User: This site mixes greasy and aromatic side chains with lysines and other polar groups, mostly on helices. How does a binder cover the former while accommodating the latter? The target is a TetR-like C-terminal domain-containing protein from Bacillaceae, and the design is a 63-residue minibinder.

Target: MFEHVFLYAKFYKITIHSNVLPGFQNKICQVLKNLVLQDLTTKSGLLKNINPEIFSSYIAYAIFGLIVEWVNGNYSYTPAYMSEQLIGILSYTTFIT

Starting design: PSEEQRRVARRAAEVLRKAARGEPLDQEEADRAIEEHLRRGFRLGEVDPEIAREVDEILEDLD

Modelled complex:
Amino acid sequence: MFEHVFLYAKFYKITIHSNVLPGFQNKICQVLKNLVLQDLTTKSGLLKNINPEIFSSYIAYAIFGLIVEWVNGNYSYTPAYMSEQLIGILSYTTFIT
Amino acid sequence: PSEEQRRVARRAAEVLRKAARGEPLDQEEADRAIEEHLRRGFRLGEVDPEIAREVDEILEDLD
């Protein structure tokens, strides 16, 4: 995930900073939502009373927000560090809720 | 790197370049090109530095 963004850093910097592709946020969030939803269907026991569509949308926008912050920070963290932070956040959030 | 991977990435870069320059775009084709690049990058996780460099060259004039 973050490796792809970093490898195509100029592409993502332009699309995020300049809004030259209207609807880009919706496109990337939809892709992320579908990936999260696919992962949830293999781990359905984690969401007993939560709508999977709503949870997937929540996580997708959170991931996008991390990407935006990282791009705006001029990629100051490594892709590996960003991945570790996301995994840690998701693990923490899942256990508390 | 697959020839399809290169084609998808390059097409998305060309769409971005045209959009940034204000050139005419077929919106449906542009949407498909962008969505496919995102889907392959995030779902498949394959990265190819040579293809990424080709994309950067397409976008070089946009800063």

Model: We can follow changes to the binder, comparing each round with the best so far, the working design. All structures and effects on binding here are computed, not measured.

User: Round 1 is D63->N, at the binder's tail, with no steady target contact. What's the verdict on binding?

Model: Indifferent: no real change is predicted. N63 only grazes target K10, so losing this charge alone seems to matter little. The starting design stays.

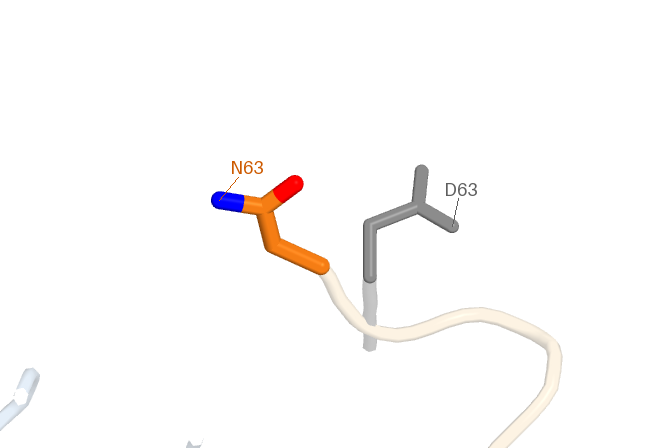
D63->N, with no target residue near enough to draw; close-ups show old side chains gray, new ones orange and target residues blue. Each close-up shows one of several predicted models, with close polar atoms joined by dashes; some don't hold up in repeat predictions, and the text doesn't count them.

User: Round 2 pairs E35->D and F42->M in helix 2. E35 rests against target K27, and F42 nestles among target M1, H4, V5, Y12, I28, V31, L32 and I67. Would you expect a looser hold?

Model: Yes, it loosens in the model, and both are dropped. D35 only brushes K27 and V31, while M42 loses H4, V5 and I67. Flexible methionine may fill this pocket less well than a ring, though the pair doesn't separate the causes.

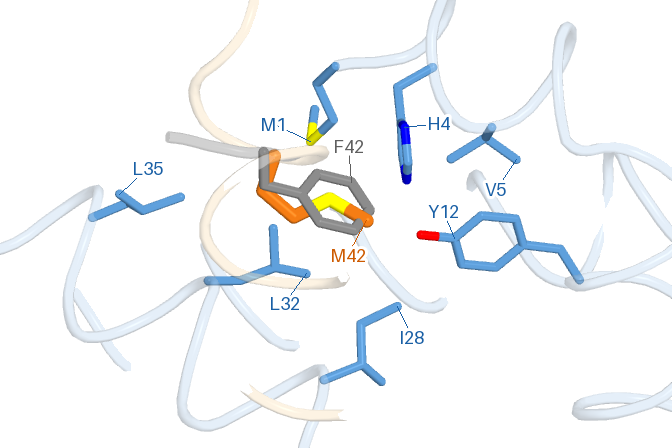
F42->M with target M1, H4, V5, Y12, I28, L32 and L35.

User: Round 3 is K18->A, in helix 1, with no lasting target contact. Is that bad news?

Model: Neither good nor bad, by prediction. Alanine makes no steady contact either, and the working design stands.

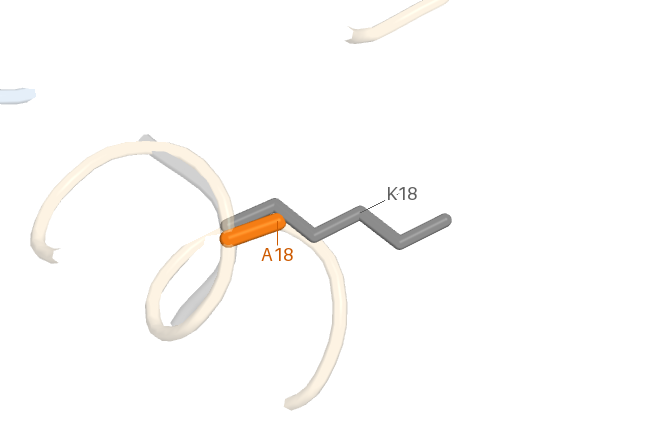
K18->A, with no target residue near enough to draw.

User: Round 4 combines E35->D, D48->S and I51->V. E35 leans on target K27, loop residue D48 skims target L7, and I51 in helix 3 skims target Y8. Is recognition compromised?

Model: No, predicted recognition is unaffected, and nothing is kept. D35 grazes K27 and V31, S48 grazes L7 and Y8, and V51 grazes Y8. Since E35->D is tolerated here, F42->M becomes the likelier culprit in round 2.

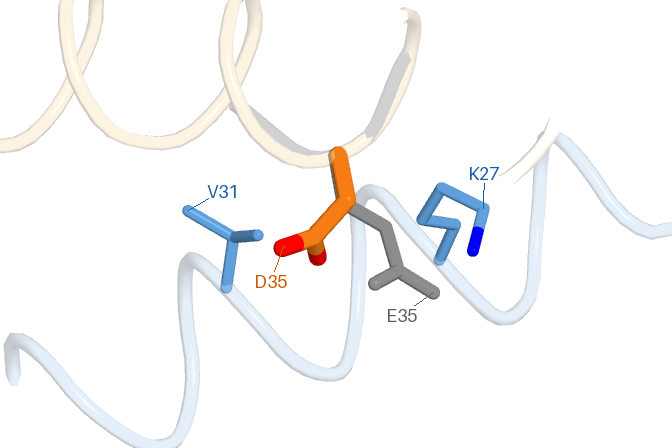
E35->D with target K27 and V31.

User: Round 5 takes I51->V alone, at that light contact with target Y8. Is it likely to hurt?

Model: No, the modelled interaction stays about the same. Valine still brushes Y8, so the extra carbon apparently contributes little. I51 remains.

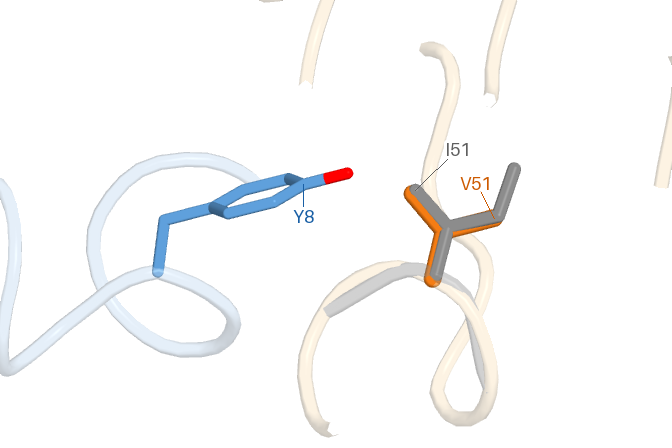
I51->V with target Y8.

User: Round 6 joins K18->A, D48->S and D63->N. Of the old residues, only D48 reaches the target, faintly, at L7. Does this variant bind more poorly than the working design?

Model: No, it is predicted to bind more strongly, and all three are carried forward. S48 skims L7 and Y8, A18 and N63 make no steady contact, and a backbone hydrogen bond appears between binder E60 and target K10. Each change has already appeared in a neutral round, so none earns individual credit, and the contacts don't clearly explain the gain.

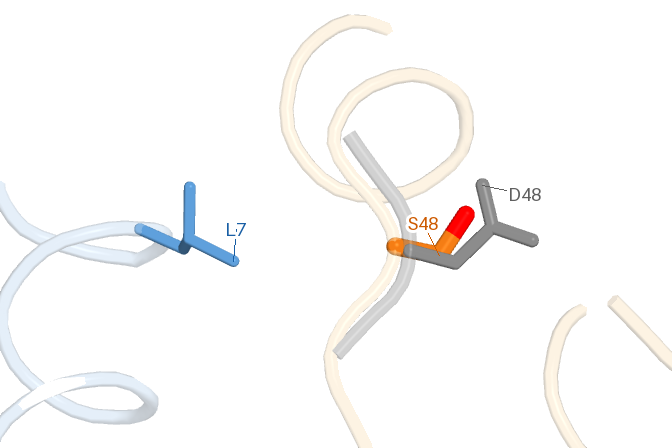
D48->S with target L7.

User: Round 7 is R43->I, in helix 2, where arginine lies against target L35. What's the verdict?

Model: Favorable: stronger predicted binding, so I43 joins the working design. It keeps L35 and adds target V31. A branched hydrocarbon probably suits these greasy neighbors better than a long side chain whose charged tip needs water.

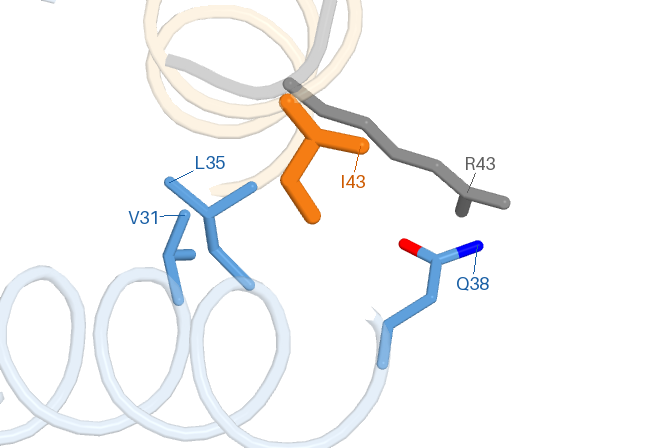
R43->I with target V31, L35 and Q38.

User: Round 8 is A12->S, in helix 1, where alanine sits against target F11. Would you expect the hold to loosen?

Model: No, the computed hold is essentially unchanged. Serine meets F11 more lightly, but is presumably small enough to be tolerated. A12 stays.

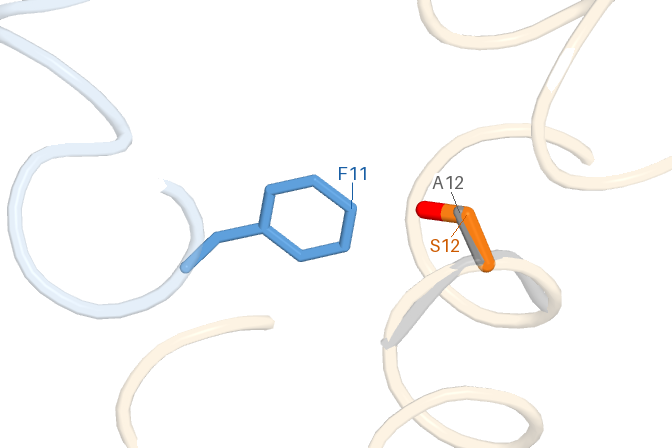
A12->S with target F11.

User: Round 9 brings A19->G, A20->S and A52->N. In helix 1, A19 rests on target V20 and A20 grazes it. In helix 3, A52 contacts target L7 and Y8. Is this bad news?

Model: Yes, predicted binding is far weaker, and all are discarded. N52 keeps both contacts and hydrogen-bonds to L7's backbone, but G19 only skims V20, S20 skims V20 and target I14, and binder A9 loses Y8. Glycine may destabilize the helix, or asparagine may crowd a tight spot. Either way, an added hydrogen bond guarantees nothing.

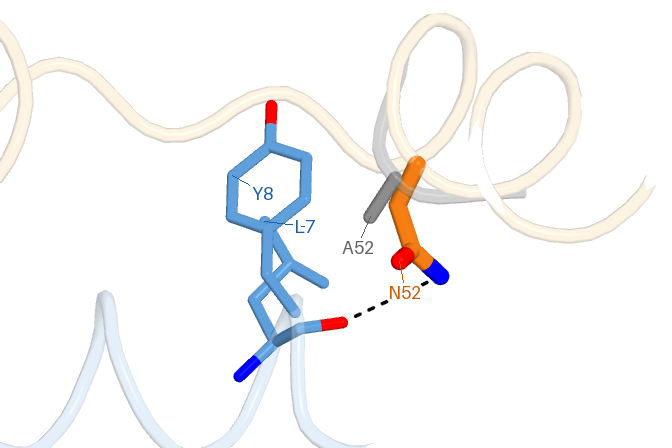
A52->N with target L7 and Y8.

User: Round 10 pairs H37->F and R39->W in helix 2. H37 touches target Y8 and F11, while R39 brushes target V31. Is recognition compromised?

Model: No, predicted recognition improves, and both are kept. F37 retains Y8 and F11 and adds target H4 and Y12, while W39 settles against target N34. A nonpolar ring plausibly suits that aromatic cluster better than histidine, but tryptophan's broad surface could also contribute.

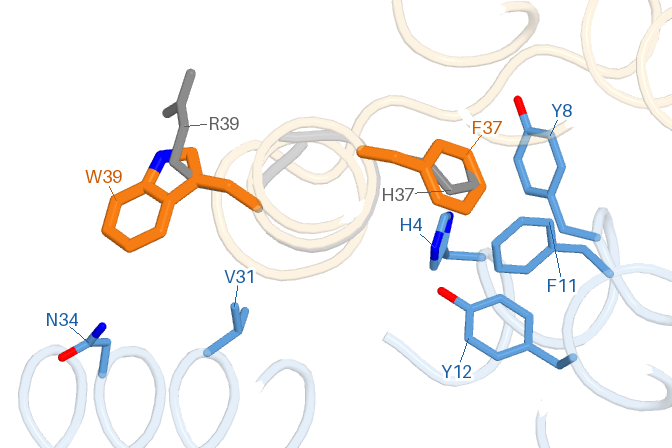
H37->F and R39->W with target H4, Y8, F11, Y12, V31 and N34.

User: Round 11 tries A12->E and L59->Q. A12 contacts target F11. L59, in helix 3, lies against target K10, F11 and I14, with a backbone hydrogen bond to K10. Is that likely to hurt?

Model: Yes, the prediction is much worse, and neither is kept. The binder no longer has a reliable modelled placement, so new contacts can't be read. Both changes bring polar groups to F11, where shedding water is probably costly, but either could be responsible.

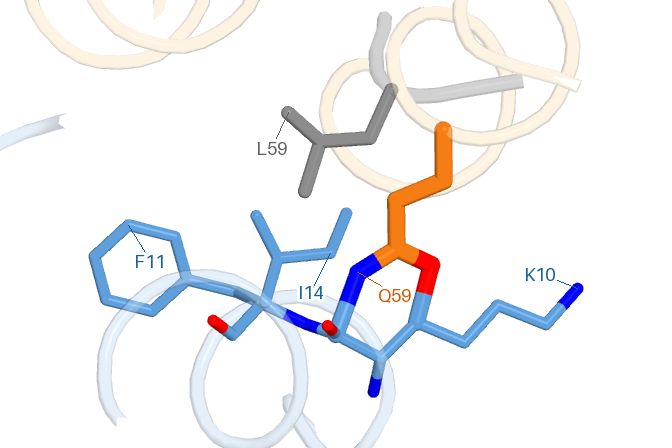
L59->Q with target K10, F11 and I14.

User: Round 12 combines L38->I, E46->D and V55->L. L38, in helix 2, fits among target Y12, F24, K27 and I28. Loop residue E46 grazes target H4, and V55, in helix 3, meets target Y8. Does this bind more poorly?

Model: Yes, far more poorly by prediction, so the working design stands. I38 trades Y12 for target V31, D46 gains a backbone hydrogen bond with H4, and L55 keeps Y8. Other contacts form around H4 and Y8, while binder W39 and I43 lose target N34. Isoleucine's branching near the backbone may shift helix 2, though nothing isolates that effect.

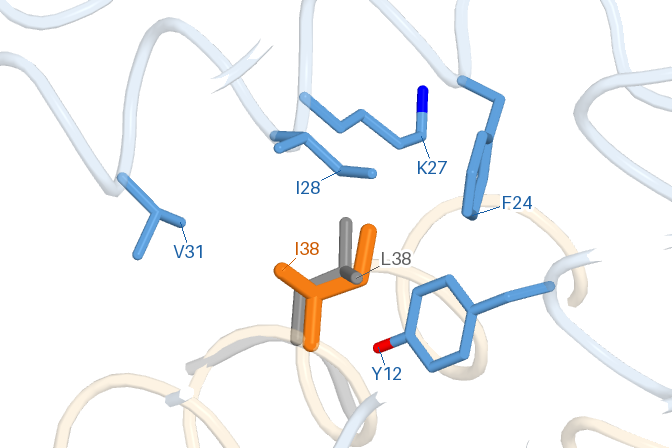
L38->I with target Y12, F24, K27, I28 and V31.

User: Round 13 is L38->N, at that same seat among target Y12, F24, K27 and I28. What's the verdict?

Model: Unfavorable: much weaker predicted binding, so L38 stays. No dependable bound arrangement emerges. An amide is probably a poor match for this largely nonpolar hollow, and round 12 hints that shape may matter as well as greasiness.

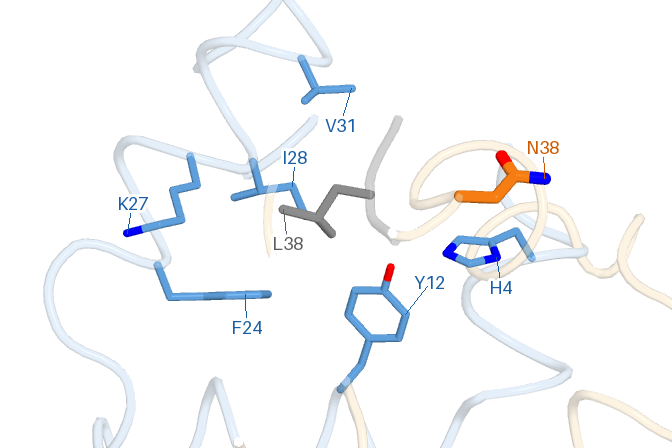
L38->N laid onto the earlier design's pose, with target H4, Y12, F24, K27, I28 and V31.

User: Round 14 is A52->M, where alanine touches target L7 and Y8. Would you expect a looser hold?

Model: Yes, the modelled hold loosens, and A52 stays. Methionine keeps L7 but loses Y8. Space seems limited here, which would also fit the result with asparagine in round 9.

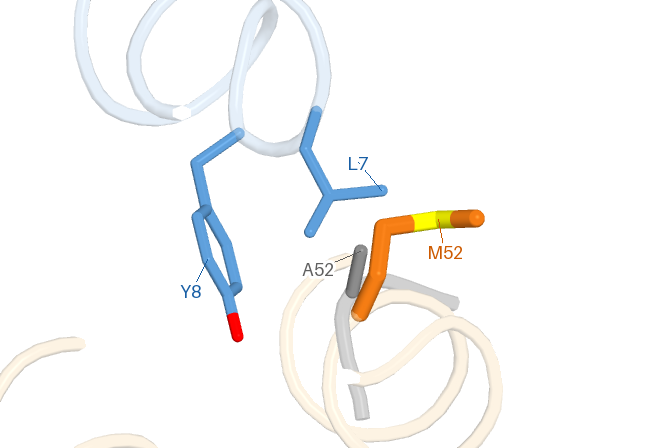
A52->M with target L7 and Y8.

User: Round 15 brings Q27->F, D31->P and E46->P. In binder helix 2, Q27 skims target P22, and D31 packs against target K27 and forms a salt bridge with it. E46 brushes target H4. Is this bad news?

Model: Yes, predicted binding falls sharply, and all are rejected. Binder F27 finds no steady partner, P31 only grazes K27, and P46 meets target E3. Binder W39 gains target V31, but I43 loses V31, N34 and L35. Proline at 31 removes the salt bridge and may distort the helix, a plausible cause that isn't tested alone.

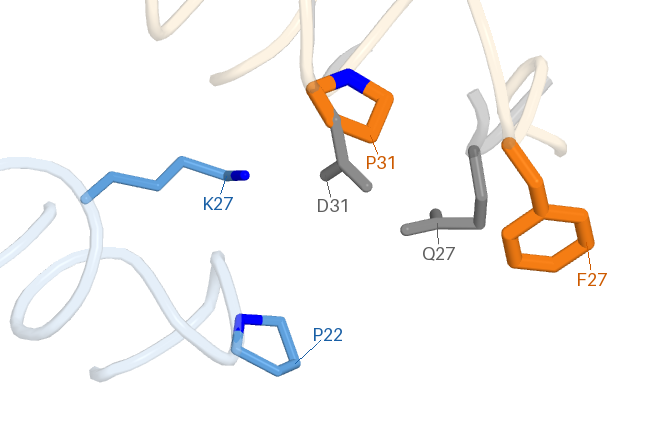
D31->P and Q27->F with target P22 and K27.

User: Round 16 is F42->A, in the pocket of target M1, H4, V5, Y12, I28, V31, L32 and I67. Is recognition compromised?

Model: Yes, predicted recognition suffers, so F42 stays. Alanine reaches only M1, while binder F37 loses Y12 and I43 loses V31. As with methionine, the pocket is probably underfilled.

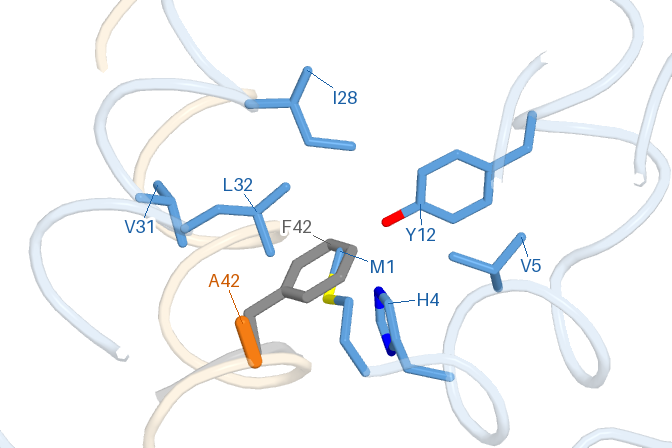
F42->A with target M1, H4, V5, Y12, I28, V31 and L32.

User: Which design comes out best?

Model: The one from round 10, carrying K18->A, H37->F, R39->W, R43->I, D48->S and D63->N. It is predicted to bind far better than the start, with a confidently modelled interface.

Final design: PSEEQRRVARRAAEVLRAAARGEPLDQEEADRAIEEFLWRGFILGEVSPEIAREVDEILEDLN

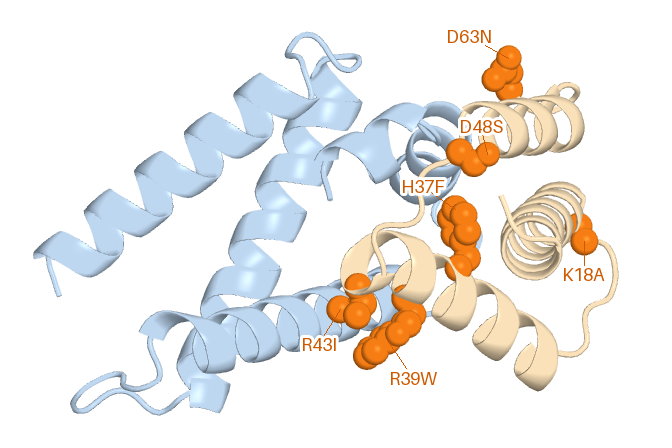
The final complex, with the target pale blue, the binder pale orange and side chains that differ from the start as orange spheres.

User: So what does this target want from a binder?

Model: The predictions favor a well-fitted nonpolar face centered on binder helix 2. That means a large ring at 42 for the pocket around target Y12, I28 and L32, leucine at 38 against target F24, and isoleucine at 43 against target V31 and L35. Aromatics at 37 and 39 are favored as a pair.

On the flanks, they favor small side chains at binder 52 and 12. Binder L59 beside target F11 and D31 opposite target K27 look worth keeping, though both are changed only in combinations. Binder L16 and I34 also make extensive contacts but go untested.

The predictions argue against shrinking 42, making 38 polar or enlarging 52. More tentatively, they discourage charged or larger polar groups beside target F11, and glycine or proline in the binder's contacting helices.